User: The target is a PadR family DNA-binding transcriptional regulator from Halobacteria.

Target sequence: MSEVFFNLTGFQRDLLYVIADLQQPSGQSVKDAYEISSNAEISDARLYPNLDTLVDEGLLEKGNLDRRTNFYSITERGVEALGTRRTWEDKLLQTEEDQNSIPVSNRS

Starting binder: QNIDGLTPAERAEFEAALRGFRRDLEEAKAAGEHPDNVSYTPVGKVLRRAGYHLNLKALKRLVEEELAAQ

Here is the predicted structure of the unmutated complex.
Amino acid sequence: MSEVFFNLTGFQRDLLYVIADLQQPSGQSVKDAYEISSNAEISDARLYPNLDTLVDEGLLEKGNLDRRTNFYSITERGVEALGTRRTWEDKLLQTEEDQNSIPVSNRS
Amino acid sequence: QNIDGLTPAERAEFEAALRGFRRDLEEAKAAGEHPDNVSYTPVGKVLRRAGYHLNLKALKRLVEEELAAQ
């Protein structure tokens, strides 16, 4: 059970979903996707410390696209945390019956 | 995505945002930066104000098609 996901802020959870959807985004792509979807602006000063927290928790990994560009990828632990949370949310909202759950689609 | 419904004023704003994006893309290429470092938010905001609510994937596709048509 991924206790870590219940300790995340809503913003951190949103970032995790955005990165899972984009697969291997740069920080700028994460920012764009979040701002476009939420119709809200976020600063780099808010974004990057939260991405670093998610990396430190083992939910994201950070790498290089090239020498000057970093990327973020969701880890297997991160995918499992989202799946666990989604199942819990579905039970509370009664949108699916509990079963041997598998994560809902991880592609757009 | 079909944006034929833009008013002339909205079209002008969209085209201005698109020119800015193209310039930013050319600058990133010249600097050896990955194109994913160029922000789509300015274009996305113009389209949102005009009533077009696109996610990033759809927005990237639209921008790519518009740039190729020029």

All structures and binding changes here are computed predictions, not measurements.

The first trial changes the binder's T to I at position 41 and K to N at position 45. What happens?

Expert: Both sit in helix 2, where T41 hydrogen-bonds to target D32 and E35, and K45 forms a salt bridge with target E41. The modelled interface improves, and this becomes the running best. I41 packs against target D32 and I36, while N45 makes no stable contact. Target I36 also gains contact with binder L56, but loses a backbone hydrogen bond from binder R48 and packing from binder L59. Nonpolar packing may be worth more here than exposed polar bonds, which compete with water.

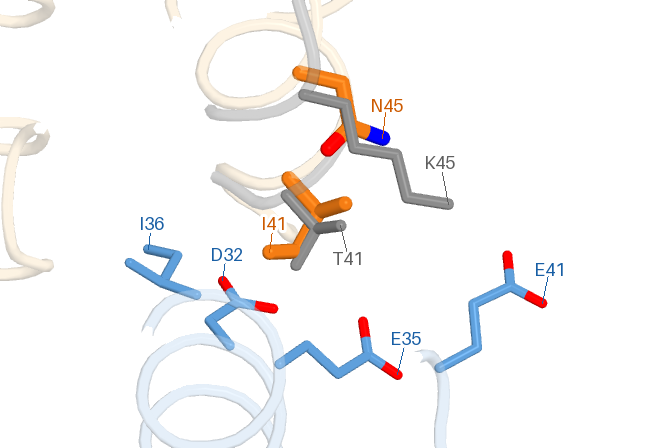
T to I at position 41 and K to N at position 45, with old side chains gray, new ones orange, and target D32, E35, I36 and E41 blue. Here and below, any dashes link polar atoms that lie close in one sampled model; the text follows the consensus of the predictions, so the two can differ.

User: What about Q to P at position 1 with N to K at position 45?

Expert: Neither the binder's terminal Q1 nor N45 holds a contact with the target. The pair is predicted to be strongly deleterious. K45 regains its salt bridge with target E41, but binder K57 loses contacts with target D21 and L22. That may be a poor exchange, though the proline could also contribute.

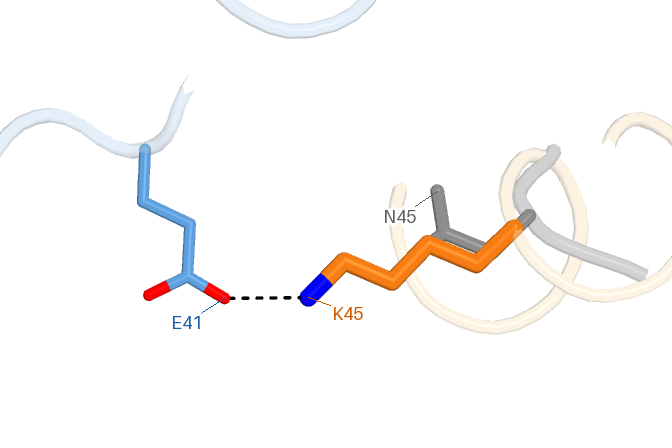
N to K at position 45, with target E41.

User: And L to G at position 59?

Expert: Binder L59, in helix 3, only grazes target I36. The modelled interface deteriorates sharply, and the binder can no longer be placed reliably. So small a contact hardly explains this; glycine may destabilize the helix or leave a gap within the binder.

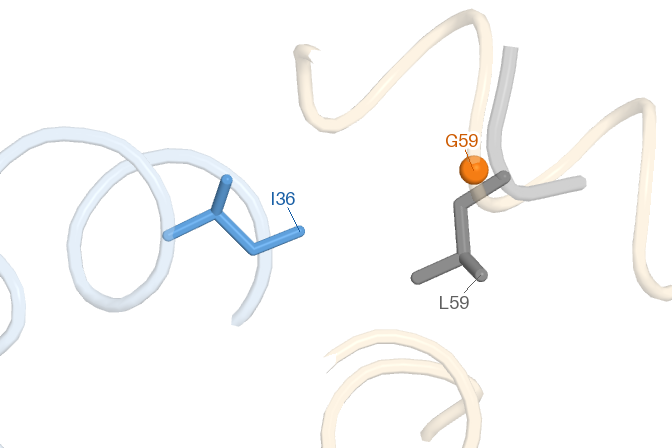
L to G at position 59, overlaid on the earlier pose beside target I36.

User: How does G to A at position 44 fare?

Expert: Binder G44, in helix 2, has no consistent target partner. The substitution is computed to be favorable and joins the running best. A44 rests against target I36, and binder H34 gains packing with target L65. The added methyl group probably fills a small space, and alanine also suits a helix better than glycine.

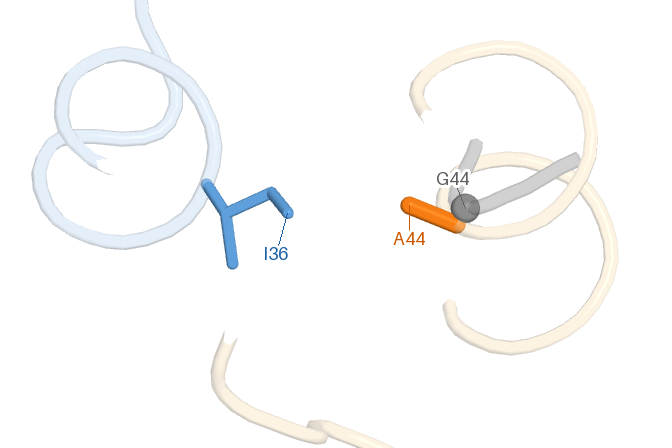
G to A at position 44, with target I36.

User: What comes of A to D at position 31 and Y to K at position 40?

Expert: Both make backbone hydrogen bonds, A31 in helix 1 to target R68 and Y40 in helix 2 to target D32. Together the substitutions are predicted to be very damaging. K40 keeps its bond, but D31 loses contact. Binder H34 also loses a backbone bond to target D66, and binder N37 its packing with target T69. This suggests that the loop between the helices shifts, through either change.

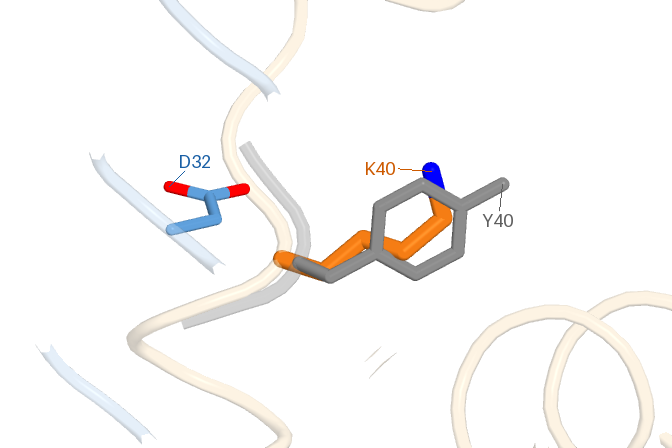
Y to K at position 40, with target D32.

User: And A to Y at position 31 with R to L at position 48?

Expert: A31 has its backbone bond to target R68, and R48, in helix 2, hydrogen-bonds to target N39. This trial is computed to be highly unfavorable, with no dependable bound arrangement. Leucine cannot supply arginine's side-chain hydrogen bond, and tyrosine may crowd position 31, but the effects cannot be separated.

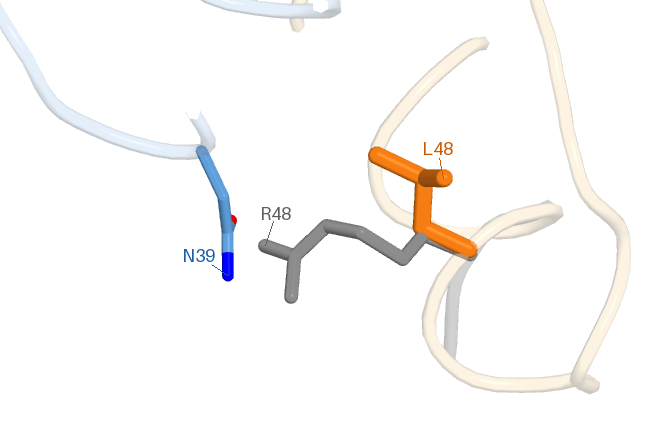
R to L at position 48, overlaid on the earlier pose beside target N39.

User: What does L to H at position 56 do?

Expert: From helix 3, L56 lies across target L22, S29, D32, A33 and I36. The modelled interface deteriorates greatly. H56 keeps target D32, A33 and I36 but gives up L22 and S29. Hydrogen bonds from binder A31 to target R68 and binder K60 to target S29 also disappear. The more polar histidine probably covers this partly hydrophobic patch poorly.

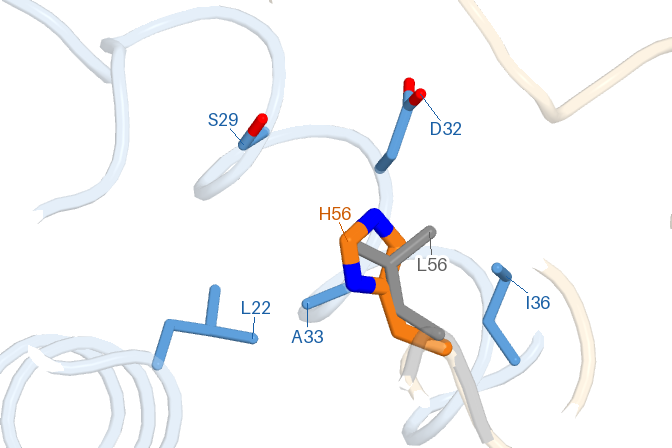
L to H at position 56, with target L22, S29, D32, A33 and I36.

User: What about I to T at position 41 with E to D at position 64?

Expert: I41 packs against target D32 and I36, while E64, in helix 3, has no lasting target contact. The pair is predicted to be deleterious. T41 recovers its hydrogen bonds to target D32 and E35, D64 stays unengaged, and binder N37 loses packing with target T69. This fits a preference for a nonpolar residue at 41, although aspartate could also weaken helix 3.

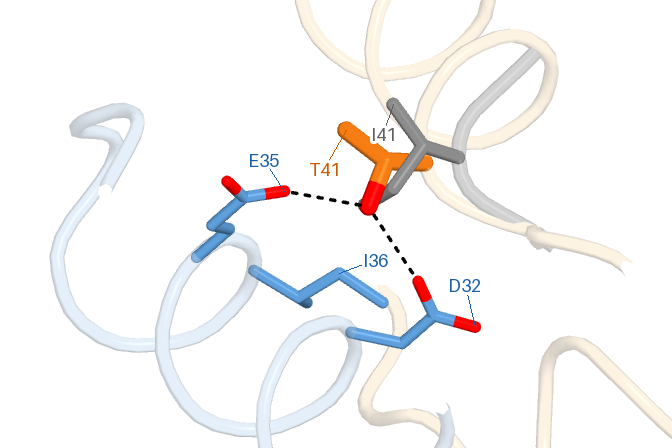
I to T at position 41, with target D32, E35 and I36.

User: How about Y to F at position 40 and L to H at position 59?

Expert: Y40 bonds through its backbone to target D32, and L59 brushes target I36. The combination is predicted to be severely damaging, and the binder's placement becomes uncertain. Phenylalanine could still make a backbone bond, so, given the earlier glycine result, losing L59 is a plausible cause. The missing tyrosine hydroxyl may matter too.

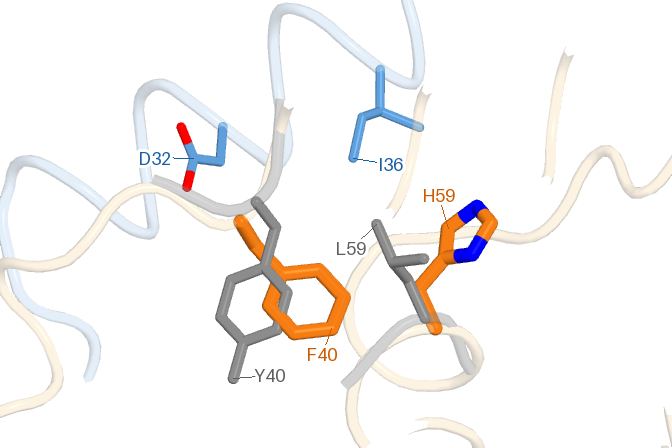
Y to F at position 40 and L to H at position 59, with target D32 and I36.

User: What follows from G to Q at position 32 and K to E at position 57?

Expert: The binder's loop residue G32 lightly touches target D66. K57, in helix 3, packs against target D21 and L22 and forms a salt bridge with that aspartate. The change is computed to be unfavorable. Neither new residue engages the target, binder A31 loses its bond to target R68, and binder N37 its packing with target T69. Target D21 likely repels the glutamate, and the loop may also need glycine's flexibility.

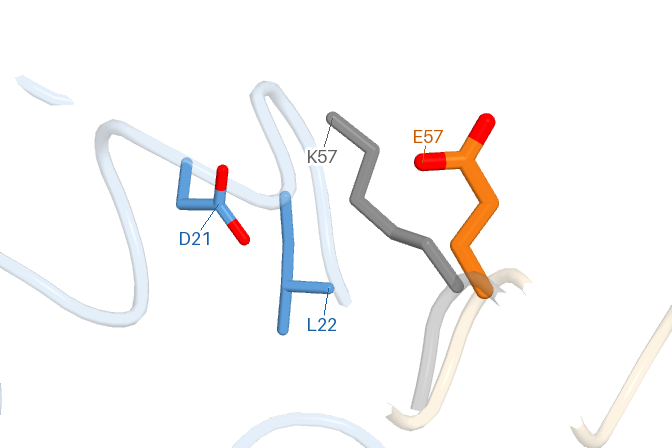
K to E at position 57, with target D21 and L22.

User: And I to N at position 41?

Expert: I41 lies against target D32 and I36. With this single substitution the modelled interface deteriorates markedly. N41 touches target D32 and E35 and hydrogen-bonds to the latter, but leaves target I36. As with threonine, polar bonding seems a poor replacement for isoleucine's nonpolar bulk.

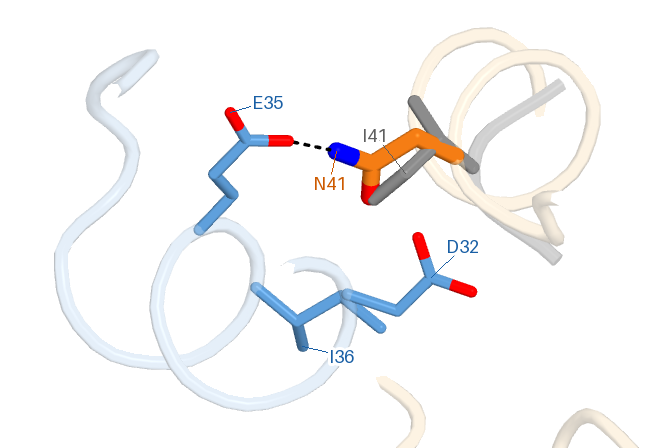
I to N at position 41, with target D32, E35 and I36.

User: What if I to N at position 41 comes with L to E at position 56?

Expert: Both old residues contact target D32 and I36, and L56 also reaches target L22, S29 and A33. The pair is predicted to be highly deleterious, and no trustworthy complex emerges. N41 is already costly alone, so glutamate's share is unclear, though its charge would probably sit badly beside target D32.

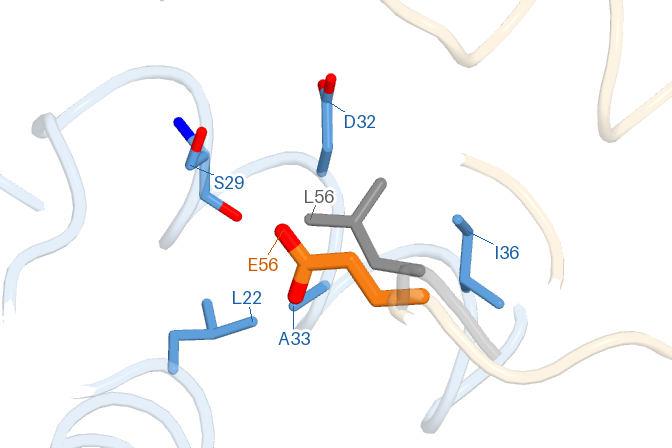
L to E at position 56, overlaid on the earlier pose with target L22, S29, D32, A33 and I36.

User: What about P to A at position 42 with L to Y at position 56?

Expert: P42, in helix 2, makes no regular target contact, while L56 covers target L22, S29, D32, A33 and I36. This trial is predicted to be advantageous, and both substitutions enter the running best. Y56 covers the same patch and adds a hydrogen bond to target S29, while A42 stays unengaged. Binder K60 loses its own bond to that serine, and binder I41 stops packing against target D32 and I36. Tyrosine's combination of ring and hydroxyl may explain the gain, but replacing proline could also help the helix.

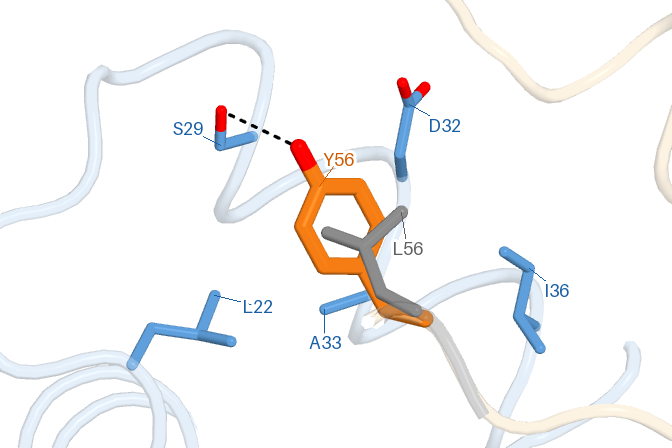
L to Y at position 56, with target L22, S29, D32, A33 and I36.

User: How do D to H at position 36 and R to G at position 48 fare?

Expert: The binder's loop residue D36 makes a backbone hydrogen bond to target S26, and R48 both bonds to and leans on target N39. The result is computed to be strongly unfavorable. H36 preserves the backbone bond, whereas G48 loses contact. Removing the arginine is the likelier cause, perhaps compounded by placing glycine in a helix.

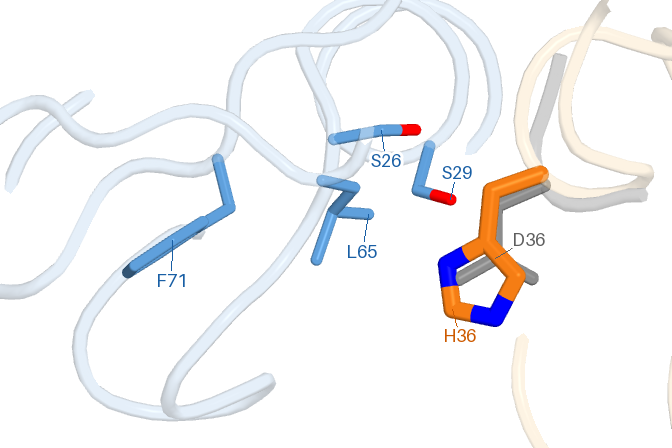
D to H at position 36, with target S26, S29, L65 and F71.

User: And Y to Q at position 56?

Expert: Y56 spans target L22, S29, D32, A33 and I36 and bonds to the serine. Glutamine is predicted to be very damaging, leaving the binding geometry unresolved. It can form hydrogen bonds, but presumably lacks the nonpolar surface that leucine and tyrosine offer.

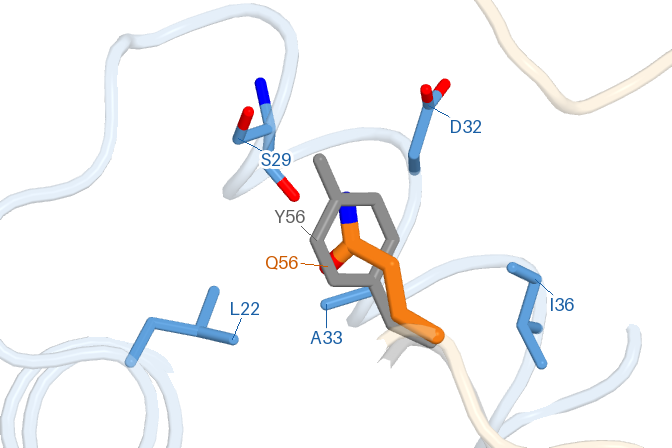
Y to Q at position 56, with target L22, S29, D32, A33 and I36.

User: What happens with R to Y at position 48 and N to M at position 55?

Expert: R48 bonds to and packs against target N39, and the binder's loop residue N55 just reaches target I36. The modelled interface deteriorates severely, with no reliable placement from which to read contacts. A need for arginine would fit the leucine and glycine results at 48, but each of these trials includes another substitution.

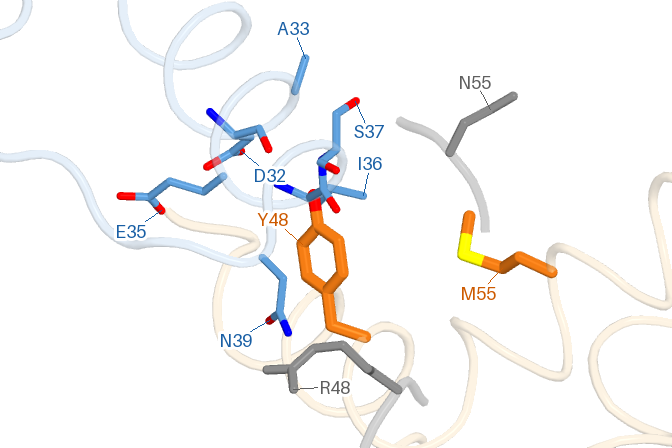
R to Y at position 48 and N to M at position 55, overlaid on the earlier pose with target residues including I36 and N39.

User: What about N to L at position 37 and S to T at position 39?

Expert: In the loop before helix 2, N37 bonds to and packs against target T69, while S39 touches target Q28 and bonds to target D32. The pair is computed to be unfavorable. T39 keeps serine's contacts, but L37 only skims target Q28 and T69. The lost asparagine hydrogen bond is the likely cost.

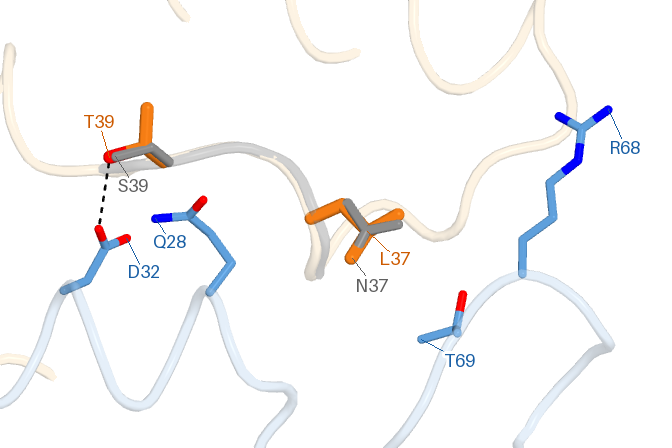
N to L at position 37 and S to T at position 39, with target Q28, D32, R68 and T69.

User: And A to Q at position 44 with Y to M at position 56?

Expert: A44 rests on target I36, and Y56 covers the patch around target A33 while bonding to target S29. These substitutions are predicted to be strongly deleterious, and the binder's position is poorly defined. Glutamine may be too large at 44, and methionine lacks tyrosine's ring and hydroxyl; either could be responsible.

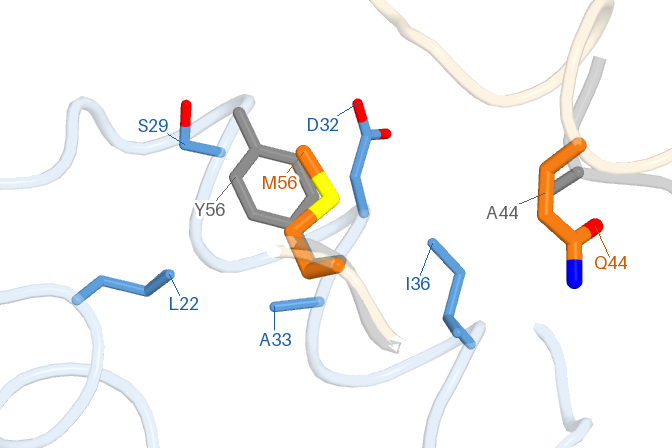
A to Q at position 44 and Y to M at position 56, with target L22, S29, D32, A33 and I36.

User: Which design is best overall, and what does this target want?

Expert: The best carries T to I at position 41, P to A at position 42, G to A at position 44, K to N at position 45 and L to Y at position 56. Its modelled interface improves greatly over the start and is predicted with confidence.

Final binder: QNIDGLTPAERAEFEAALRGFRRDLEEAKAAGEHPDNVSYIAVANVLRRAGYHLNYKALKRLVEEELAAQ

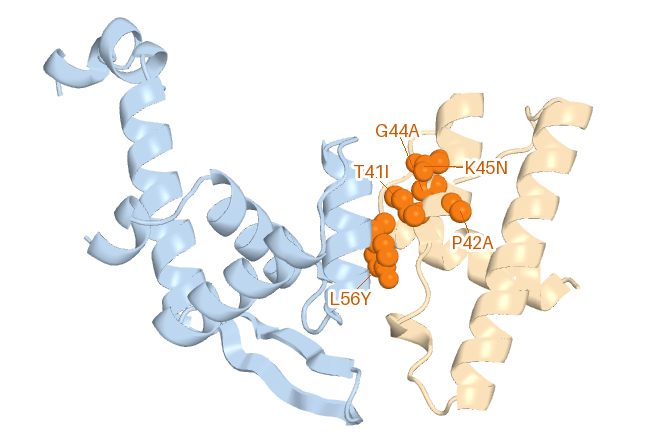
The whole final complex, with the target pale blue, the binder pale orange and side chains that differ from the start as orange spheres.

The predictions favor broad, largely nonpolar coverage of target L22, A33 and I36 from binder position 56, best seen with a tyrosine that also bonds to target S29. They favor a small alanine at 44 against target I36. Around this center, the preferred design keeps binder K57 paired with target D21, and hydrogen bonds from binder R48, N37 and S39 to target N39, T69 and D32 respectively, though none of these is tested alone. Binder D36 and Y40 add backbone bonds to target S26 and D32, binder H34 packs against target L65, T69 and F71, and binder E33 against target R68.

The predictions also favor keeping the binder's hydrophobic I41 and L59, although neither packs firmly on the target in the final model. They argue against histidine or glutamine at 56, asparagine at 41 and glycine at 59. Less certainly, because the evidence comes from paired substitutions, they argue against an acidic residue at 57, lysine at 45, and replacing the binder's A31, N37 or R48.